User: A glutamate on a helix of a Pectobacterium HEAT repeat domain-containing protein meets two loops of a nanobody. What happens as we mutate the binder around this site?

Target: MKNNKEIMEKFDSLCYDEKIEFLADFQENLDLDIANFLMEVSLNRRNDDELRIEAIKVIGLYKGQYDDREIKGKLFSIVFSEDEDDEVKVYVLNTLSFLDLDGKDIELAKKIINSNEYILVREAAFSLVSNNKNIPEARDVLFSLKDDEVFGKSAQRELN

Starting nanobody: QVQLVESGGGSVQAGGSLRLSCAASGSLLFVNAMGWFRQAPGKEREGVAALRLSDGDTYYANSVKGRFTVSLDNAKNTVYLQMNSLKPEDTALYYCAAGPLFFAFRLESRFRMYWGQGTQVTVSA

A model of the two together, with the target as the first chain:
Amino acid sequence: MKNNKEIMEKFDSLCYDEKIEFLADFQENLDLDIANFLMEVSLNRRNDDELRIEAIKVIGLYKGQYDDREIKGKLFSIVFSEDEDDEVKVYVLNTLSFLDLDGKDIELAKKIINSNEYILVREAAFSLVSNNKNIPEARDVLFSLKDDEVFGKSAQRELN
Amino acid sequence: QVQLVESGGGSVQAGGSLRLSCAASGSLLFVNAMGWFRQAPGKEREGVAALRLSDGDTYYANSVKGRFTVSLDNAKNTVYLQMNSLKPEDTALYYCAAGPLFFAFRLESRFRMYWGQGTQVTVSA
């Protein structure tokens, strides 16, 4: 079993294509140290968006194995950045949907759904809400959208 | 990684029917929609039909509405495209696609998707 330092050092030694493959087939233990390391890869704008997205996706392999509070905040900061690429925002929202969300997180997603963001970013936020219907605020958001021109049909379907 | 394997293509006379299948395997974590694109010779790839996995909503291109039906077998992670009343203009290479965004199937988005290798459908007059 590799320790976290060995995992990080191996990743840093890989060339770009090998880094992509390592993340796409991620097989290592995902604890807070590794999640924070990948969060730094995701936040580093010198990395190509493809690498950043692959790191973001690994963070979303979440099953409660790390404390996600600070990571959620950093992920939302990416979505609310005006200079961030729309595809990156979509994958951040998709990853967020698998973390341990609460009503405050749902309210942030609601703002994105009702924003001037690109429609596919707004759809990703809608999917975050619809995938977390166990949270009462998520059902409230869906109910508020039932007559929406873009999401109304989908919101009604999700409430049934 | 997601792998998509299409099957069911072939040749048929106009008015005929074909049923395409797309079996998905691997991690579906970032897959919220599955569906079909097609590309005729000399034309751009276009969305044909899609299904949103969370609520079962469907999209159809105007050219295929009423003739094509998309469906999902959750137990097998397999999406089907039932194509009825086929026309020569339906001749194309049909690709299964999967990704995070249902609306991408109608917006011709360049967002990353998983793609199958394609299955040929040929409709003769």

Expert: That is the target's E123, which pairs with R52 in the binder's CDR2 and hydrogen-bonds to the CDR3 backbone. Numbering is sequential along each chain, without an antibody scheme. All structures and binding effects here are computed, not measured. Each variant is compared with the template, the best design so far.

User: What does P100G/F103Q do in CDR3?

Expert: It is predicted to impair binding severely. P100 rests on the target's Y91, and F103 on I119, E123, V150 and F151, but the variant has no reliable placement. A looser loop or lost hydrophobic contact could be responsible.

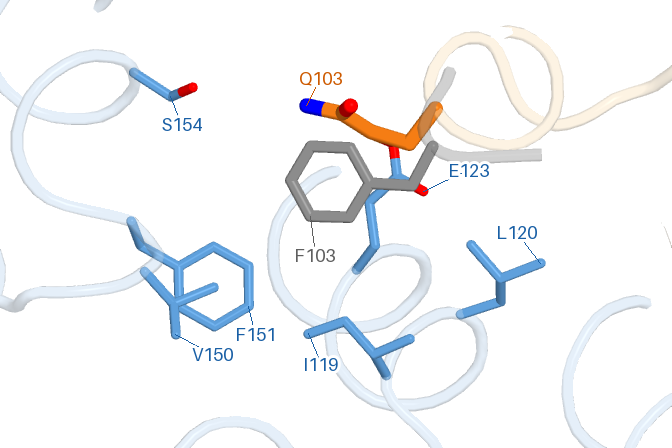
F103Q near target I119, E123, V150 and F151, with the old side chain gray, the new one orange and target residues blue. These views use one predicted model apiece and draw its polar contacts as dashes; the text counts only contacts that most of the models share.

User: And F102N, in the same loop?

Expert: The complex is predicted to be strongly destabilized, with no clear binding mode. F102 meets the target's E123 through a backbone hydrogen bond that asparagine could also make, so the contacts do not explain the loss.

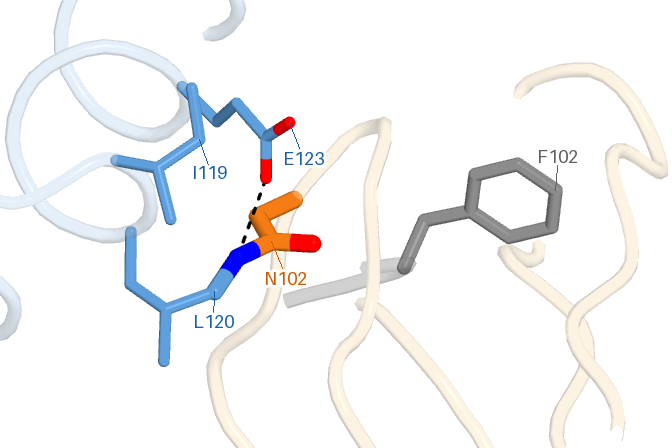
F102N beside target I119, L120 and E123.

User: What about F111E, further along CDR3?

Expert: This is predicted to impair binding greatly. F111 lies against the target's D86, E87, V90, Y118 and L120, while the variant's position is uncertain. Glutamate probably gives up nonpolar contact and is repelled by the two acids.

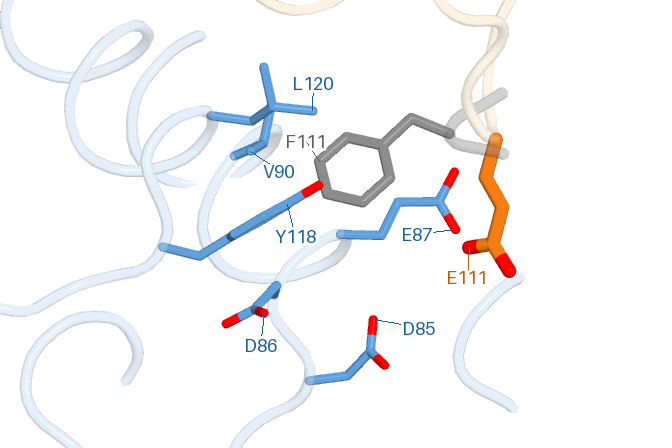
F111E laid onto the template's pose, near target D86, E87, V90, Y118 and L120.

User: How does F30Y/F103V fare?

Expert: It is predicted to destabilize the complex sharply, leaving no dependable arrangement. F30, in CDR1, touches the target's K57 and N94 and gains a hydroxyl, while valine shortens the side chain facing I119 and V150. This pair cannot separate the two effects.

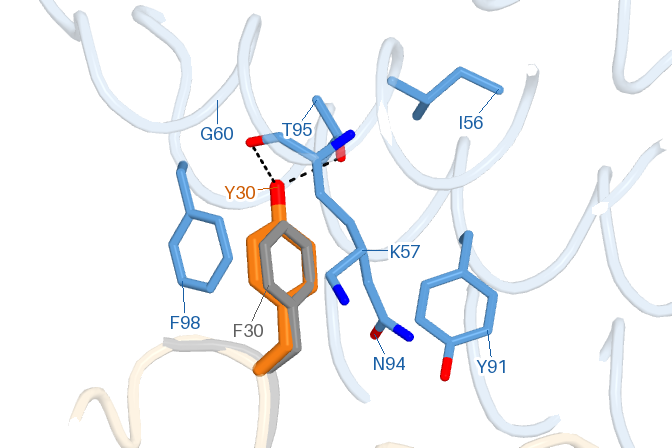
F30Y near target K57, N94 and F98.

User: What comes of S54R/F103L?

Expert: The pair is predicted to improve binding and becomes the template. In CDR2, S54 hydrogen-bonds to the target's E158. Arginine makes that a salt bridge and adds hydrogen bonds to N131 and the S130 backbone, though it approaches the positive K133. L103 loses the ring's contacts with I119, V150 and F151 but still touches E123 and keeps its backbone hydrogen bond. Neither mutation can take the credit from this variant alone.

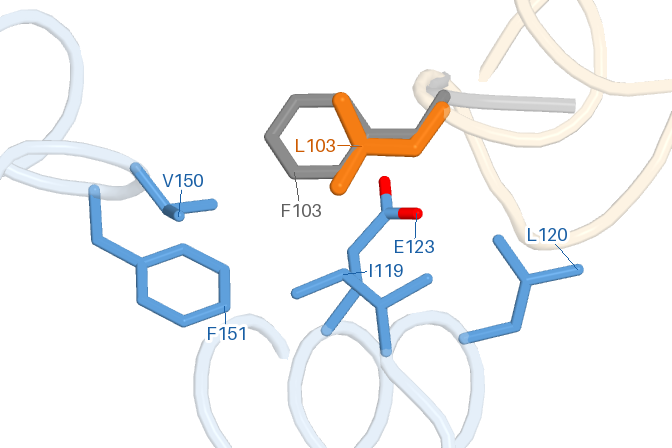
F103L near target I119, E123, V150 and F151.

User: What does R52I do in CDR2?

Expert: A large predicted impairment of binding follows. In this template, R52 forms a salt bridge with the target's E158. Isoleucine cannot supply that charge, which may be why the variant finds no convincing position.

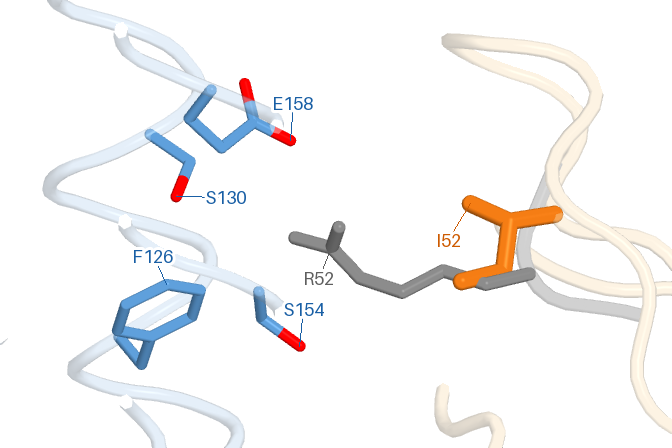
R52I among target F126, S130, S154 and E158.

User: And the reversion R54S?

Expert: Predicted binding is essentially unchanged, so the template keeps R54. Serine trades arginine's salt bridge and its links to the target's S130 and N131 for a hydrogen bond to E158. It also removes the like charge near K133, and the binder's R52 gains contact with F126. Since this variant differs from the start only by F103L, leucine appears to account for most of the earlier gain.

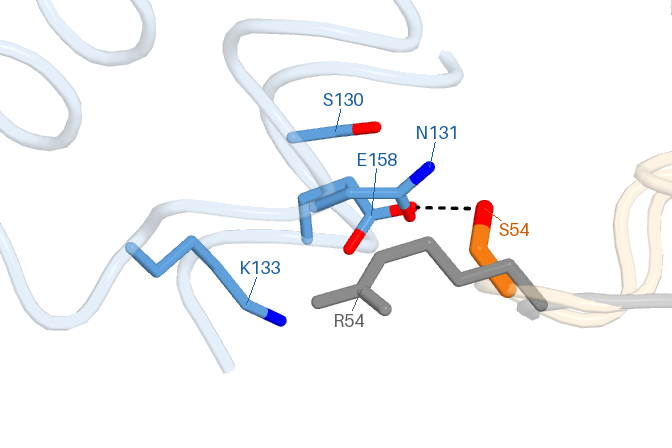
R54S near target S130, N131, K133 and E158.

User: What about R54N/L103N?

Expert: Together they are predicted to destabilize the complex greatly, and the new contacts are unresolved. R54 loses the charge that pairs with the target's E158, and the leucine against E123 turns polar. Because serine is tolerated at 54, L103N is the likelier cause, though it is not isolated.

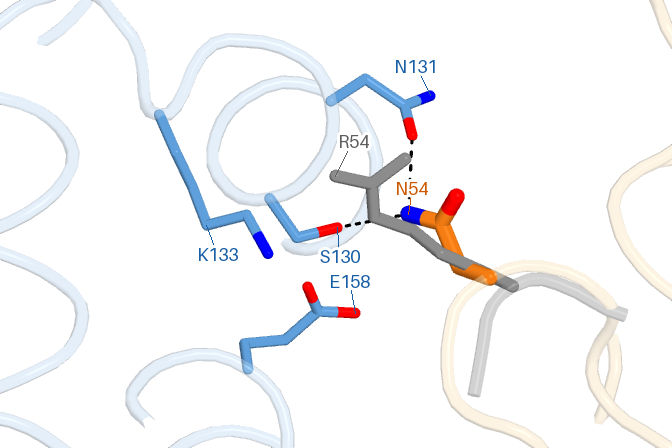
R54N near target S130, N131, K133 and E158.

User: How does P100S compare?

Expert: It is predicted to impair binding substantially. Serine keeps proline's contact with the target's Y91 and adds hydrogen bonds to Y91 and N94, while the salt bridge to R157 passes from the binder's D55 to D57. Those contacts do not account for the drop. Proline restricts the backbone, so it may hold CDR3 in a shape that fits.

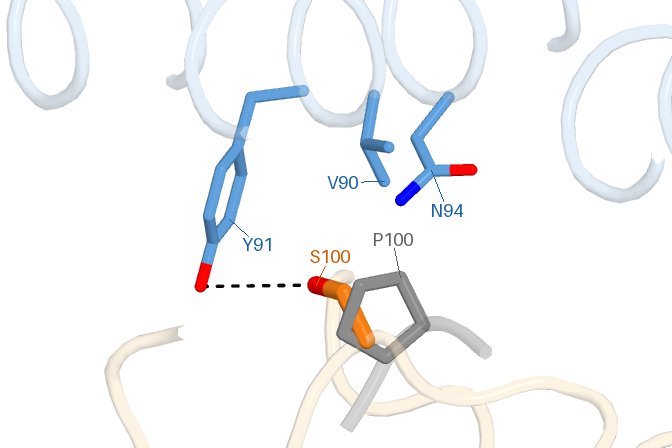
P100S beside target V90, Y91 and N94.

User: And its neighbor, with L101V?

Expert: This mutation is predicted to stabilize the complex and is carried forward. Leucine touches the target's V90, L120, E123 and A124, and valine keeps all but V90. Elsewhere, the binder's D57 gains a salt bridge to R157 as D55 loses a backbone hydrogen bond to it. A shorter nonpolar side chain may let the loop settle more comfortably.

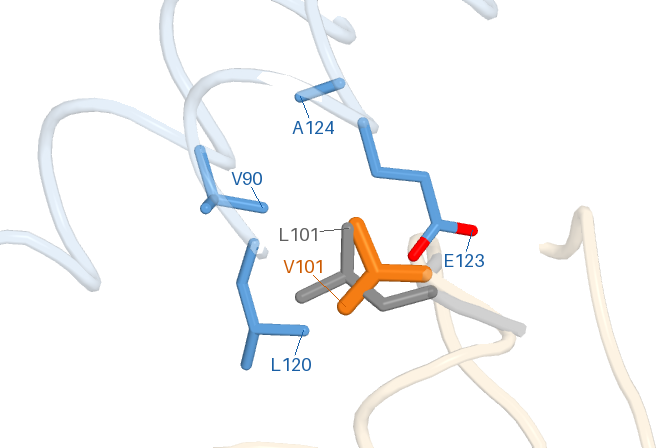
L101V among target V90, L120, E123 and A124.

User: What happens with F30N/F102R?

Expert: Binding is predicted to be heavily impaired, with no trustworthy fit. The pair removes the ring lying against the target's K57, G60, N94 and F98, and puts a positive charge where the backbone bonds to E123. Any attraction to that glutamate seems insufficient, but either mutation could cause the loss.

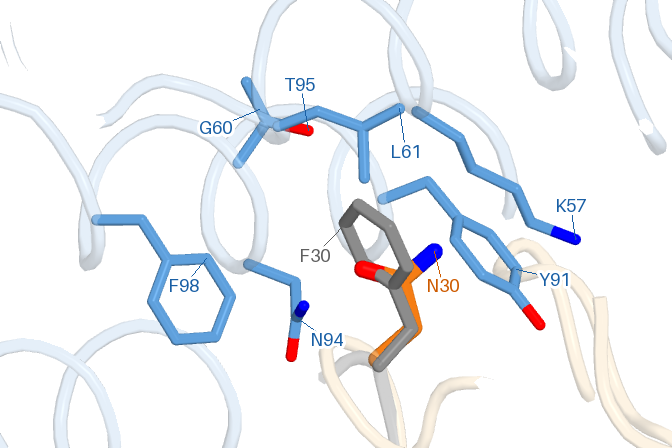
F30N laid onto the template's pose, near target K57, G60, N94 and F98.

User: What does F111D give?

Expert: It is predicted to destabilize the complex severely. F111 here covers the target's E87, V90 and L120, and the variant cannot be placed with certainty. As with glutamate, an acid seems poorly suited to a nonpolar patch edged by negative charge.

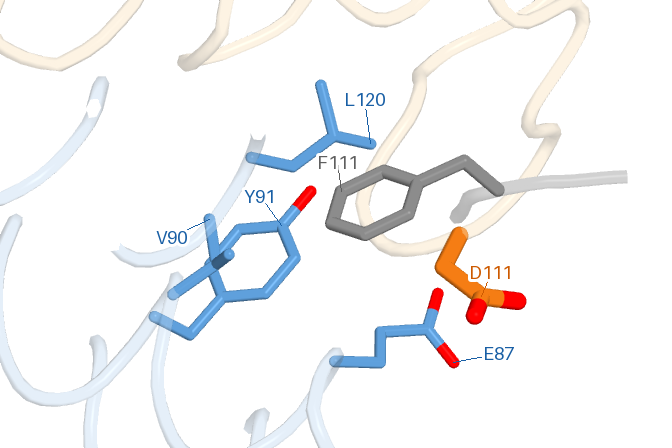
F111D laid onto the template's pose, near target E87, V90 and L120.

User: How about L103V?

Expert: On its own, this is predicted to impair binding greatly, leaving the binding mode undefined. L103 touches the target's E123 and hydrogen-bonds to it through the backbone. Valine branches closer to the backbone than leucine or phenylalanine and may disturb that geometry. It could also explain the F30Y/F103V result.

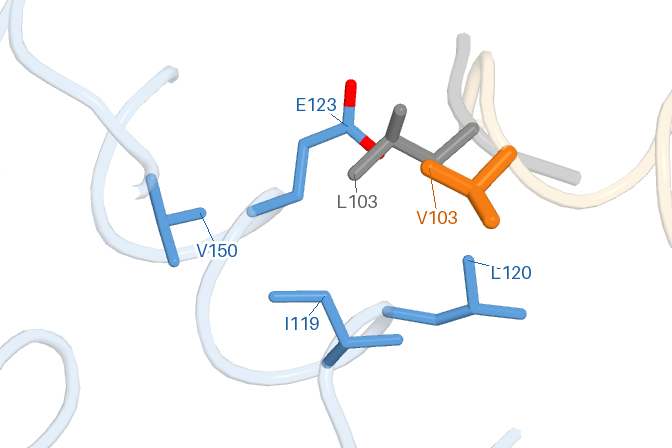
L103V near target I119, L120, E123 and V150.

User: And F30E/P100Q?

Expert: The pair is predicted to destabilize the complex strongly, and no credible arrangement emerges. Polar side chains replace both the ring by the target's K57 and F98 and the proline on V90 and Y91. Losing proline may be enough, as P100S suggests, so the effect of F30E remains unclear.

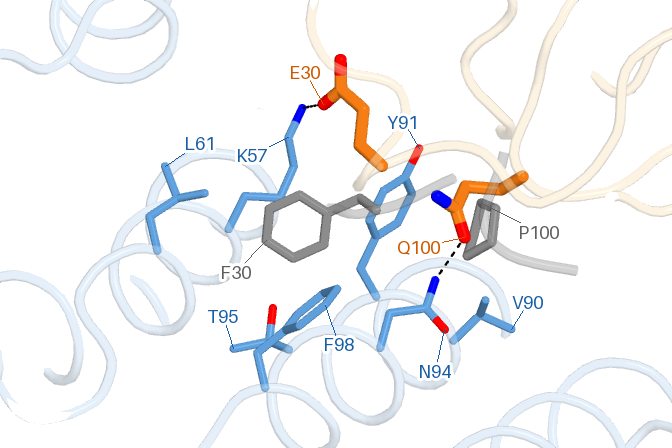
F30E/P100Q near target K57, V90, Y91, N94 and F98.

User: What does F30I do?

Expert: It is predicted to improve binding and joins the template. Isoleucine leaves the target's K57 and G60, stays against F98 and makes a backbone hydrogen bond to N94. In CDR2, R52 gains a hydrogen bond to S130, R54 leans on N131 and D55 on S154, while the framework's Q1 leaves A24. The smaller hydrophobic side chain may allow the whole binder to reseat.

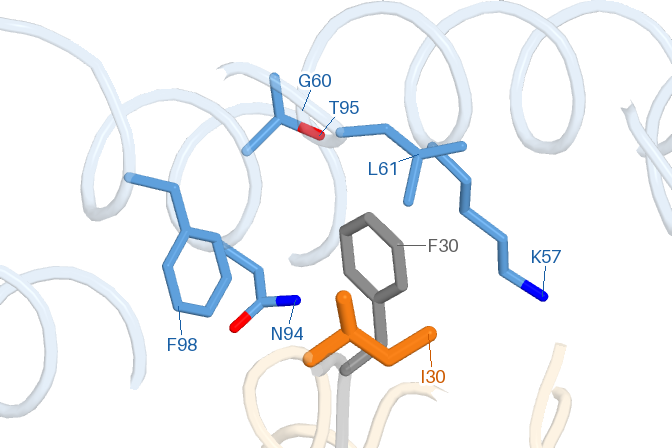
F30I near target K57, G60, N94 and F98.

User: Which design is best overall, and what does this target want?

Expert: F30I/S54R/L101V/F103L is predicted to bind far better than the start, with a confidently modelled interface.

Final nanobody: QVQLVESGGGSVQAGGSLRLSCAASGSLLIVNAMGWFRQAPGKEREGVAALRLRDGDTYYANSVKGRFTVSLDNAKNTVYLQMNSLKPEDTALYYCAAGPVFLAFRLESRFRMYWGQGTQVTVSA

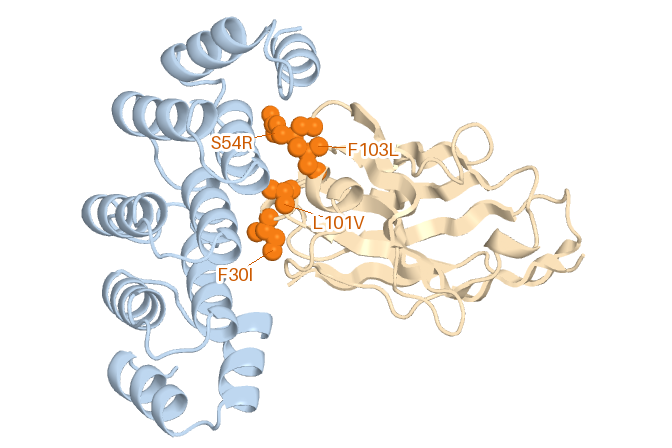
The whole final complex, with the target pale blue, the binder pale orange and side chains that differ from the start as orange spheres.

The predictions favor a largely nonpolar CDR3: proline at 100 on the target's Y91, valine at 101 by L120 and A124, and phenylalanine at 111 over V90 and L120. F102 and L103 present their backbone to E123. In CDR1, isoleucine is favored at 30 against F98.

Charged contacts flank this region. The binder's R52 pairs with E158, while position 54 accepts arginine or serine. D55 and D57 meet R157, and R112 meets E87, though these three binder positions are untested.

The predictions argue against acids at 111, valine at 103, asparagine at 102, and losing R52 or P100. Extra hydrogen bonds alone are a poor guide here, where the modelled gains all involve a smaller side chain that stays hydrophobic.